# Designing an antibody Fv against Deinococcus Cas2

The target is the CRISPR-associated endoribonuclease Cas2 from Deinococcus: MTGRREVVVAFDTPSDRRRRRFTRLVSRYGVRVQRSVFLLSGSAAELRGVWAELERVVDPAVDLLLMTAVVPGAWWQAGAVRALDVPLVAAF

The starting antibody Fv is: VH: QVQLVQSGAEVKKPGASVKVSCKASGYTFTDYIINWVRQATGQGLEWMGWMKLTGGSTGYAQKFQGRVTMTRNTSISTAYMELSSLRSEDTAVYYCAREPYGDDDDGPYGMDVWGQGTTVTVSS VL: QSVLTQPPSVSAAPGQKVTISCSGSSSNIGRHEVYWYQQLPGTAPKLLIYSDSNRPSGIPDRFSGSKSGTSATLGITGLQTGDEADYYCGTLELSSGISFVFGGGTKLTVL

Predicted complex (target, then binder):
Amino acid sequence: MTGRREVVVAFDTPSDRRRRRFTRLVSRYGVRVQRSVFLLSGSAAELRGVWAELERVVDPAVDLLLMTAVVPGAWWQAGAVRALDVPLVAAF
Amino acid sequence: QVQLVQSGAEVKKPGASVKVSCKASGYTFTDYIINWVRQATGQGLEWMGWMKLTGGSTGYAQKFQGRVTMTRNTSISTAYMELSSLRSEDTAVYYCAREPYGDDDDGPYGMDVWGQGTTVTVSS
Amino acid sequence: QSVLTQPPSVSAAPGQKVTISCSGSSSNIGRHEVYWYQQLPGTAPKLLIYSDSNRPSGIPDRFSGSKSGTSATLGITGLQTGDEADYYCGTLELSSGISFVFGGGTKLTVL
Repeated sequence: MTGRREVVVAFDTPSDRRRRRFTRLVSRYGVRVQRSVFLLSGSAAELRGVWAELERVVDPAVDLLLMTAVVPGAWWQAGAVRALDVPLVAAF
Repeated sequence: QVQLVQSGAEVKKPGASVKVSCKASGYTFTDYIINWVRQATGQGLEWMGWMKLTGGSTGYAQKFQGRVTMTRNTSISTAYMELSSLRSEDTAVYYCAREPYGDDDDGPYGMDVWGQGTTVTVSS
Repeated sequence: QSVLTQPPSVSAAPGQKVTISCSGSSSNIGRHEVYWYQQLPGTAPKLLIYSDSNRPSGIPDRFSGSKSGTSATLGITGLQTGDEADYYCGTLELSSGISFVFGGGTKLTVL
């Protein structure tokens, strides 16, 4: 898809309410890969909007929030990995 | 009691700036986000942006990017919205509205308490 | 025009039921939670429904919200003259960056 990007979003929060909000938002744009770790796909504008909404919800005193671009085929996963909507990287 | 009290009506000329204040009482100010929403006479609601009161980060609607600045003074529990380069189409009632983001599981999501509104009139 | 489409007005007699629709798209209502706000004449808006169907404390259960596909509906039963107000739906629209959007509003007249 021209102009589409893939990112990983991870969060860590002591708040059940904020965790539910983060999860609900990111699940609309991607799939869970681990507890509180999601792989999202969208246009640059959509992903900027997702980040802005995550940042709006985050409590900067106690929450951790990460979004980083990923290169398809350039990450490693192991364990009880579920089938995803995006390609998985072969282990090295 | 929880309330947001806004500054009084303003009359401005095109090209000027206006700064509206929103003073909170009855709750922990920094546990919330402040949204700003405006409404022209006889028109609908228009969202302008938010400010997180802990840390001071902001997000502005595209339409207002470059003209709006949201600030706060946490020691007096007051949020501010400044709109510059005013035009006649900026004539509206401006509302502040709080939105929870803390650990309060009993609170609703959304803009649960609103200020009374501040009328800003832009005319020659 | 508003991204979210509401009928400009609805009316009914006291004691009756009305519904107010809010039509959007897959990028807004289809993906994100819908909120409803009541604005009584001459007053600030008030949160009426959040997260599609939840009522804040103090909102009577004759107000209800629902969502199907890209449309949301506010239902009001047992209409009272005090329900005469403007009603706005709202939700996120992230396809052009950060944005919360409101519907154009519906004026409810209780006759």

The site includes an arginine-rich helical stretch from Arg17 to Tyr29, another helical stretch from Ala45 to Val57, and the loop from Val58 to Ala61. Antibody residues are marked VH or VL, and numbering runs sequentially along each chain.

All structures and binding outcomes here are computed rather than measured. Each design makes one change to the template, meaning the best design so far, and is compared with it.

## 1. VH Lys52Pro

Q: Is predicted binding worse or better with VH Lys52Pro?

A: Far worse. In CDR-H2, the lysine rests against target Arg56 and hydrogen-bonds to the backbone of target Glu55, Arg56 and Val58. The variant yields no reliable pose. Proline cannot donate those bonds and may also distort the loop.

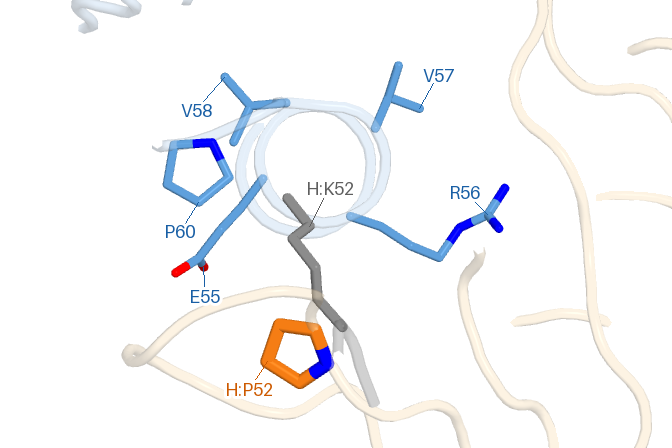
VH Lys52Pro overlaid on the template's pose, with the old side chain gray, the new one orange, and target Glu55, Arg56, Val57, Val58 and Pro60 blue. These views use one predicted model apiece and draw its polar contacts as dashes; the text goes by what most predictions agree on, which may be fewer bonds.

## 2. VL His32Phe

Q: Is VL His32Phe bad news for predicted binding?

A: Yes, very bad news. This CDR-L1 histidine packs against target Tyr29 and hydrogen-bonds to it. With phenylalanine, the antibody cannot be placed with confidence, suggesting that a ring without polar atoms is not enough here.

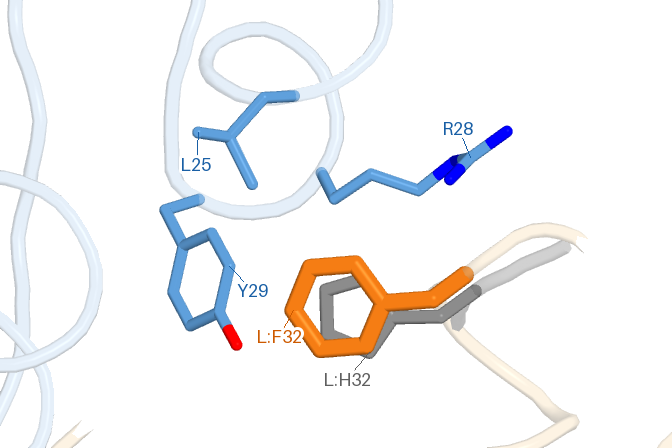
VL His32Phe overlaid on the template's pose, beside target Leu25, Arg28 and Tyr29.

## 3. VH Pro100Trp

Q: What is the net effect of VH Pro100Trp on modelled binding?

A: Essentially none, so the template stays. The CDR-H3 proline's backbone hydrogen-bonds to target Arg21, whereas tryptophan only grazes target Arg17 and Arg21. There seems to be room for the large ring but little for it to grip.

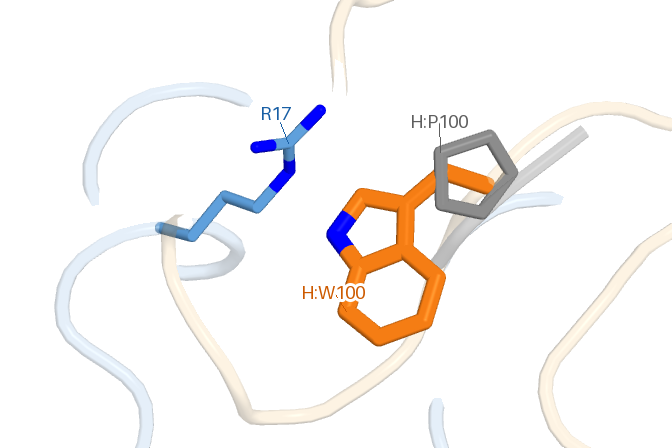
VH Pro100Trp with target Arg17.

## 4. VH Glu99Tyr

Q: Should VH Glu99Tyr be considered a downgrade from the template?

A: Yes, a large predicted downgrade. The CDR-H3 glutamate forms salt bridges with target Arg21 and Arg56, spanning the site's helices. No dependable pose emerges with tyrosine, probably because a bulky neutral ring cannot replace a negative charge between arginines.

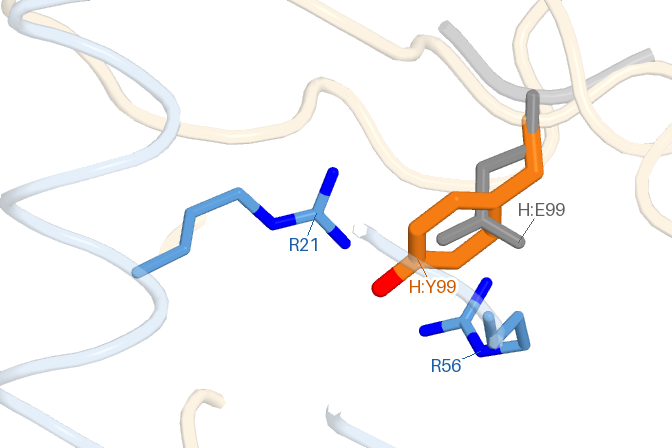
VH Glu99Tyr overlaid on the template's pose, with target Arg21 and Arg56.

## 5. VH Asp104Asn

Q: Is binding expected to be worse or better with VH Asp104Asn?

A: Neither; it is about the same, and the template keeps aspartate. This CDR-H3 residue hydrogen-bonds to target Arg17 through its backbone, while asparagine makes only glancing contact there. The side chain's charge appears to matter little.

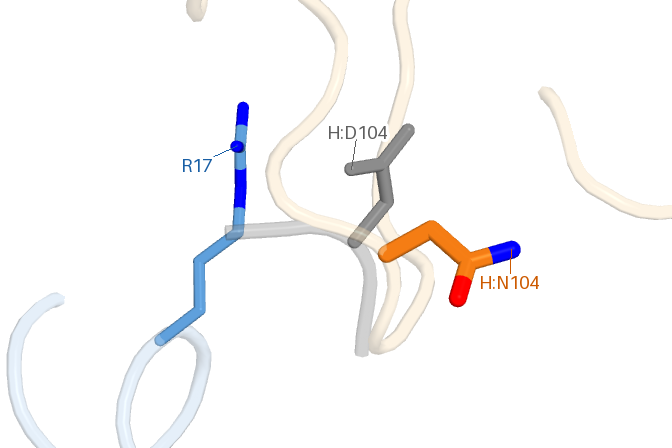
VH Asp104Asn with target Arg17.

## 6. VH Gly107Asp

Q: Is VH Gly107Asp bad news for computed binding?

A: No, it is very good news, and this design becomes the template. Aspartate keeps the CDR-H3 glycine's backbone hydrogen bond to target Arg17, and the backbone of VH Gly102 now bonds to that arginine too.

These contacts only partly explain so large a gain. Replacing flexible glycine may steady the loop, and a negative charge may suit the arginine-rich surroundings.

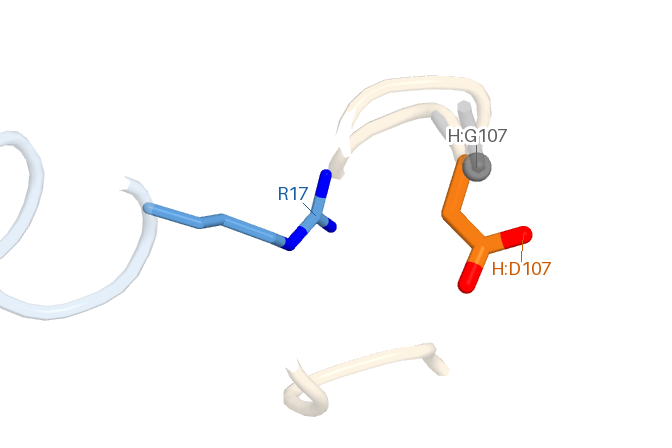
VH Gly107Asp with target Arg17.

## 7. VL Arg31Trp

Q: What is the net effect when the template takes VL Arg31Trp?

A: A large loss in predicted binding. The CDR-L1 arginine forms a salt bridge with target Glu46, lies against target Tyr29 and bonds through its backbone to target Arg28. The variant has no convincing placement. Tryptophan lacks the charge for that bridge, and its rigid bulk may fit poorly.

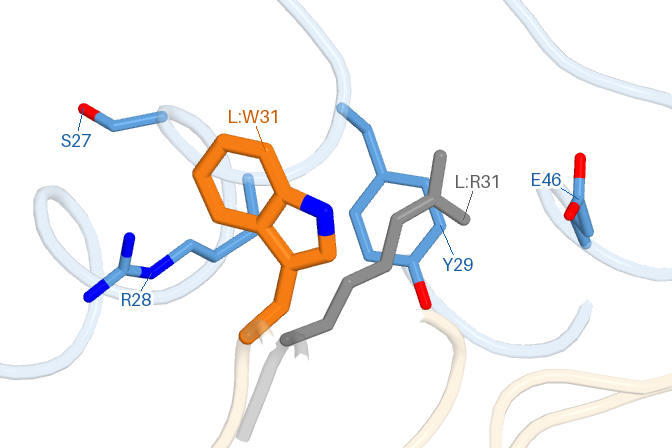
VL Arg31Trp overlaid on the template's pose, with target Ser27, Arg28, Tyr29 and Glu46.

## 8. VL Ile98Tyr

Q: Does VL Ile98Tyr count as a downgrade?

A: No, it is a predicted upgrade and joins VH Gly107Asp in the template. In CDR-L3, isoleucine contacts only target Ala52. Tyrosine keeps that contact, packs against target Glu53 and hydrogen-bonds to target Glu53 and Arg56, so its reach and polar tip probably help. Elsewhere, VH Tyr101 gains contact with target Val57, and the VL Gly30 backbone bonds to target Arg28.

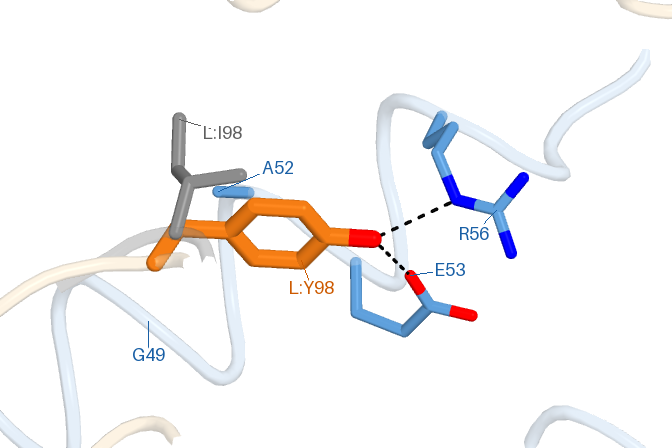
VL Ile98Tyr with target Gly49, Ala52, Glu53 and Arg56.

## 9. VL His32Arg

Q: Is modelled binding worse or better with VL His32Arg?

A: Far worse. Arginine still touches target Tyr29 but loses histidine's hydrogen bond to it, instead bonding to the backbone of target Leu25 and pairing with target Glu53.

Target Arg21 trades its salt bridge with VH Glu99 for contacts with VL Glu33 and Tyr35. VH Tyr101 leaves target Val58 and Asp59, and VL Lys67 approaches the like-charged target Arg28. The new bonds seem to come at the expense of the wider fit.

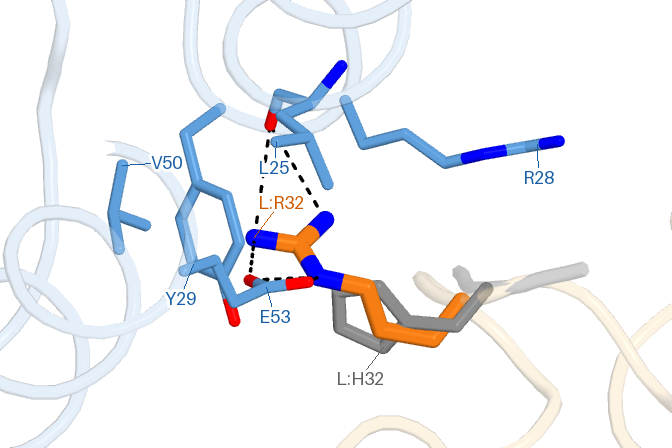
VL His32Arg with target Leu25, Arg28, Tyr29, Val50 and Glu53.

## 10. VH Pro100Glu

Q: Does VH Pro100Glu spell bad news for predicted binding?

A: Yes, it does. Proline's backbone bond to target Arg21 disappears, and glutamate finds no lasting partner. VH Asp106 and Asp107 gain salt bridges with target Arg20 and Arg24, respectively, but VH Glu99 loses target Arg21 and VH Tyr101 loses target Val58 and Asp59. Since tryptophan is tolerated here in an earlier template, the added charge may be what rearranges the loop.

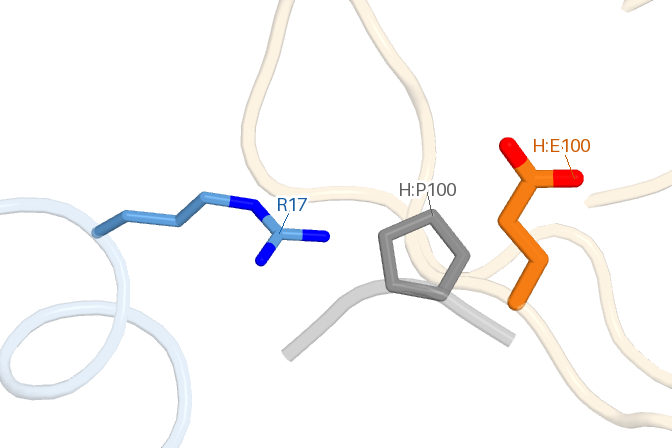
VH Pro100Glu with target Arg17.

## 11. VH Gly102Val

Q: What net effect does VH Gly102Val have?

A: A net loss in computed binding. The CDR-H3 glycine's backbone bonds to target Arg17, while valine holds no consistent contact. VH Glu99 loses target Arg21, and VH Tyr101 loses target Val57 and Val58, although VH Asp106 and VL Glu33 gain contacts with other target arginines. Branched valine may resist a backbone shape that glycine adopts easily.

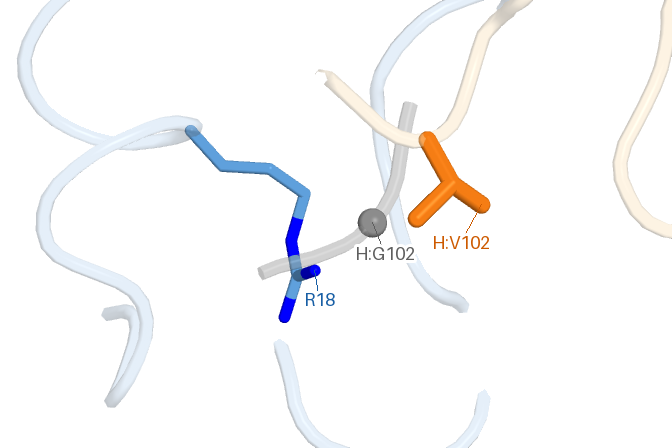
VH Gly102Val with target Arg18.

## 12. VH Ile33Thr

Q: Should we regard VH Ile33Thr as a downgrade?

A: Yes, it is predicted to be a severe one. The CDR-H1 isoleucine packs against target Arg56, as do VH Trp50 and Lys52. Threonine gives no trustworthy pose. Being smaller and more polar, it probably supports the arginine's long side chain less well.

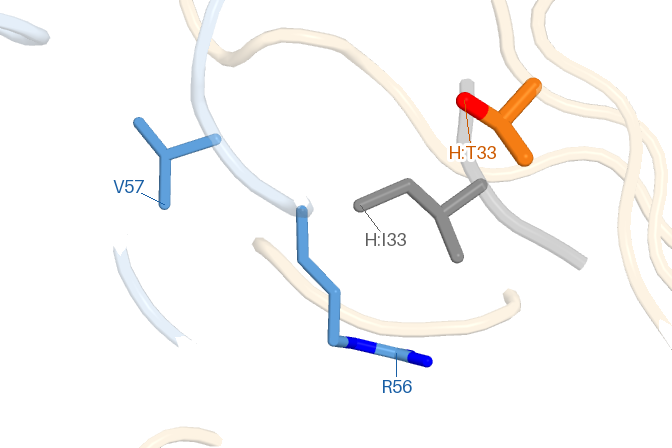
VH Ile33Thr with target Arg56 and Val57.

## 13. VH Pro108Trp

Q: Does VH Pro108Trp make predicted binding worse or better?

A: Much worse. The CDR-H3 proline bonds through its backbone to target Arg17. Tryptophan instead packs against target Arg17, Arg21 and Val57, but VH Asp104 and Tyr109 lose contacts with target Arg17, and target Arg21 switches its salt bridge from VH Glu99 to VL Glu33. The large ring apparently gains its contacts by displacing its neighbours.

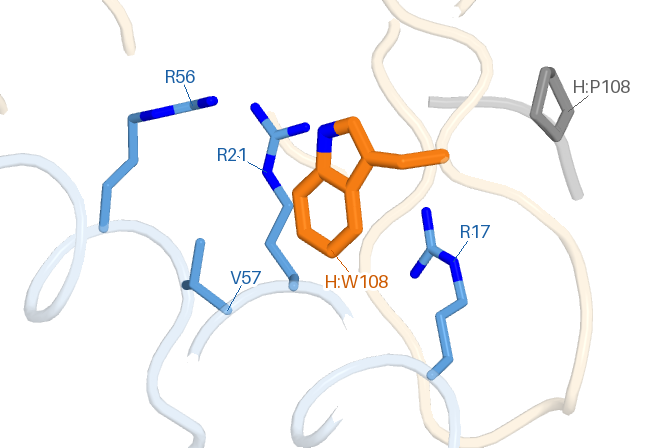
VH Pro108Trp with target Arg17, Arg21, Arg56 and Val57.

## 14. VL Tyr98Pro

Q: Is VL Tyr98Pro bad news for modelled binding?

A: Yes, it is bad news. Proline touches only target Ala52, giving up tyrosine's hydrogen bonds to target Glu53 and Arg56. The VH Tyr101 and VL Gly30 contacts gained in design 8 also vanish, though VL Gly97 adds a backbone bond with target Ala45. Like isoleucine, proline seems too short and nonpolar to engage the charged residues.

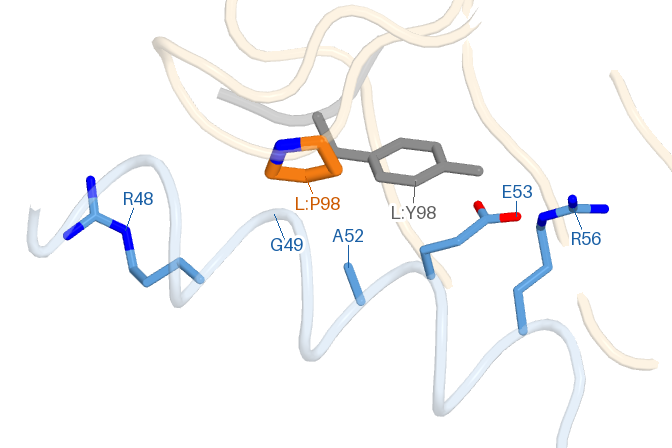
VL Tyr98Pro with target Arg48, Gly49, Ala52, Glu53 and Arg56.

## 15. VH Pro108Tyr

Q: What is the net effect of giving the template VH Pro108Tyr?

A: A large loss in expected binding. Tyrosine loses proline's backbone bond to target Arg17 and makes no stable contact. Despite added contacts from VL Gly97 and Tyr98, VH Tyr101, Gly102 and Asp105 lose target Val58, Arg17 and Arg20, respectively. Together with design 13, this suggests that compact, rigid proline maintains a loop shape that large aromatics disturb.

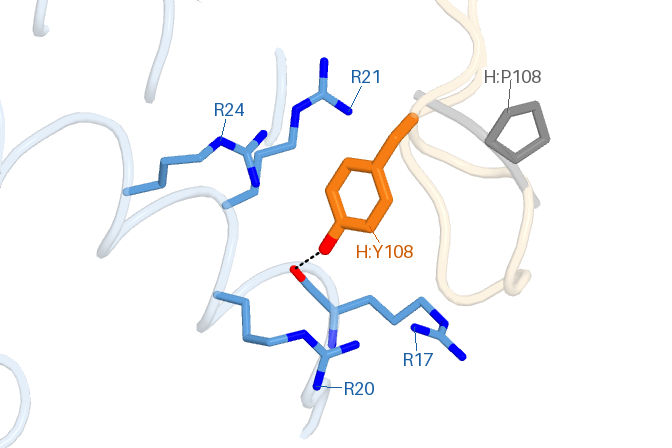
VH Pro108Tyr with target Arg17, Arg20, Arg21 and Arg24.

## 16. VH Asp103Lys

Q: Is VH Asp103Lys a downgrade from the template?

A: No, it is a predicted upgrade and is carried forward. The template's CDR-H3 aspartate touches and hydrogen-bonds to target Ser15. Lysine instead lies against target Asp59 and forms a salt bridge with it.

The VH Gly102 backbone switches from target Arg17 to Arg18, VH Ser57 bonds to target Glu55, and VL Arg31 packs against target Arg28. Meanwhile, VH Asp105 and Pro108 lose their bonds to target Arg20 and Arg17. A positive charge probably suits this position because it can reach the acidic loop residue.

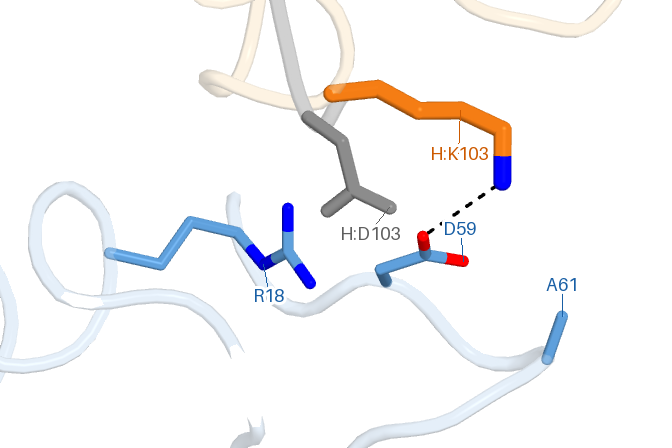
VH Asp103Lys with target Arg18, Asp59 and Ala61, the previous antibody overlaid on the new pose.

## 17. VH Tyr101His

Q: Is computed binding worse or better with VH Tyr101His?

A: Far worse. The CDR-H3 tyrosine lies across target Val57, Val58 and Asp59. Histidine hydrogen-bonds to the backbone of target Arg56, Val57 and Val58 but packs only against Val57, and VH Lys52 loses its bond to the target Arg56 backbone. Broad packing appears to be worth more here than extra hydrogen bonds.

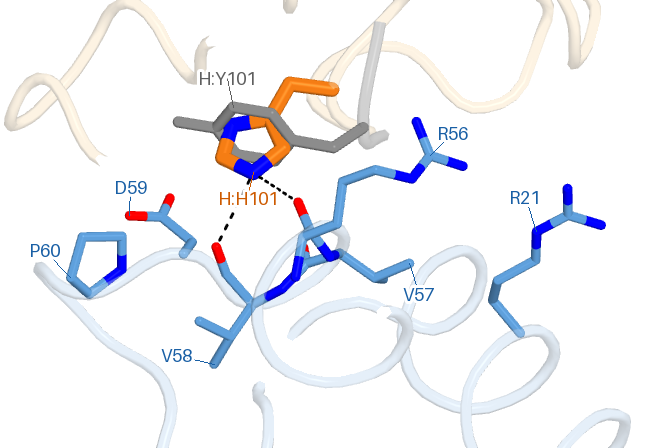
VH Tyr101His with target Arg21 and the stretch from Arg56 to Pro60.

## What this target wants

The best is design 16, which carries VH Gly107Asp, VL Ile98Tyr and VH Asp103Lys: VH: QVQLVQSGAEVKKPGASVKVSCKASGYTFTDYIINWVRQATGQGLEWMGWMKLTGGSTGYAQKFQGRVTMTRNTSISTAYMELSSLRSEDTAVYYCAREPYGKDDDDPYGMDVWGQGTTVTVSS VL: QSVLTQPPSVSAAPGQKVTISCSGSSSNIGRHEVYWYQQLPGTAPKLLIYSDSNRPSGIPDRFSGSKSGTSATLGITGLQTGDEADYYCGTLELSSGYSFVFGGGTKLTVL

It is predicted to bind far better than the starting Fv, and its interface is modelled with confidence.

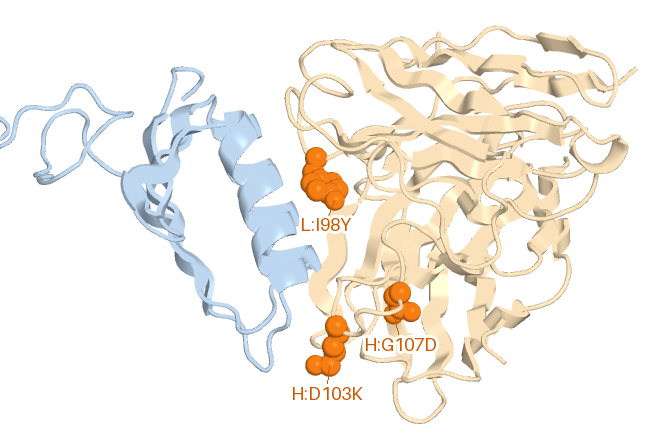
The whole final complex, with Cas2 pale blue, the antibody pale orange, and the side chains from VH Asp103Lys, VH Gly107Asp and VL Ile98Tyr as orange spheres.

The predictions favor surrounding target Arg56 with nonpolar packing from VH Ile33 and Trp50, backbone-directed hydrogen bonds from VH Lys52, and a negative charge from VH Glu99, which also reaches target Arg21. At the adjoining target loop, they favor a broad ring at VH 101 and lysine at VH 103. Near target Arg17 and Arg18, loop shape seems important, with VH Gly102, Asp107 and Pro108 preferred.

Around target Tyr29 and Glu46, the favored partners are a long positive side chain at VL 31 and a hydrogen-bonding ring at VL 32. At VL 98, tyrosine offers both packing and a polar tip for target Glu53 and Arg56.

The predictions argue against stripping these positions of their chemistry, and against large aromatics at VH 108, valine at VH 102 or glutamate at VH 100. They also disfavor changes that add local contacts while separating VH Glu99 from target Arg21 or lifting VH Tyr101 off the target loop.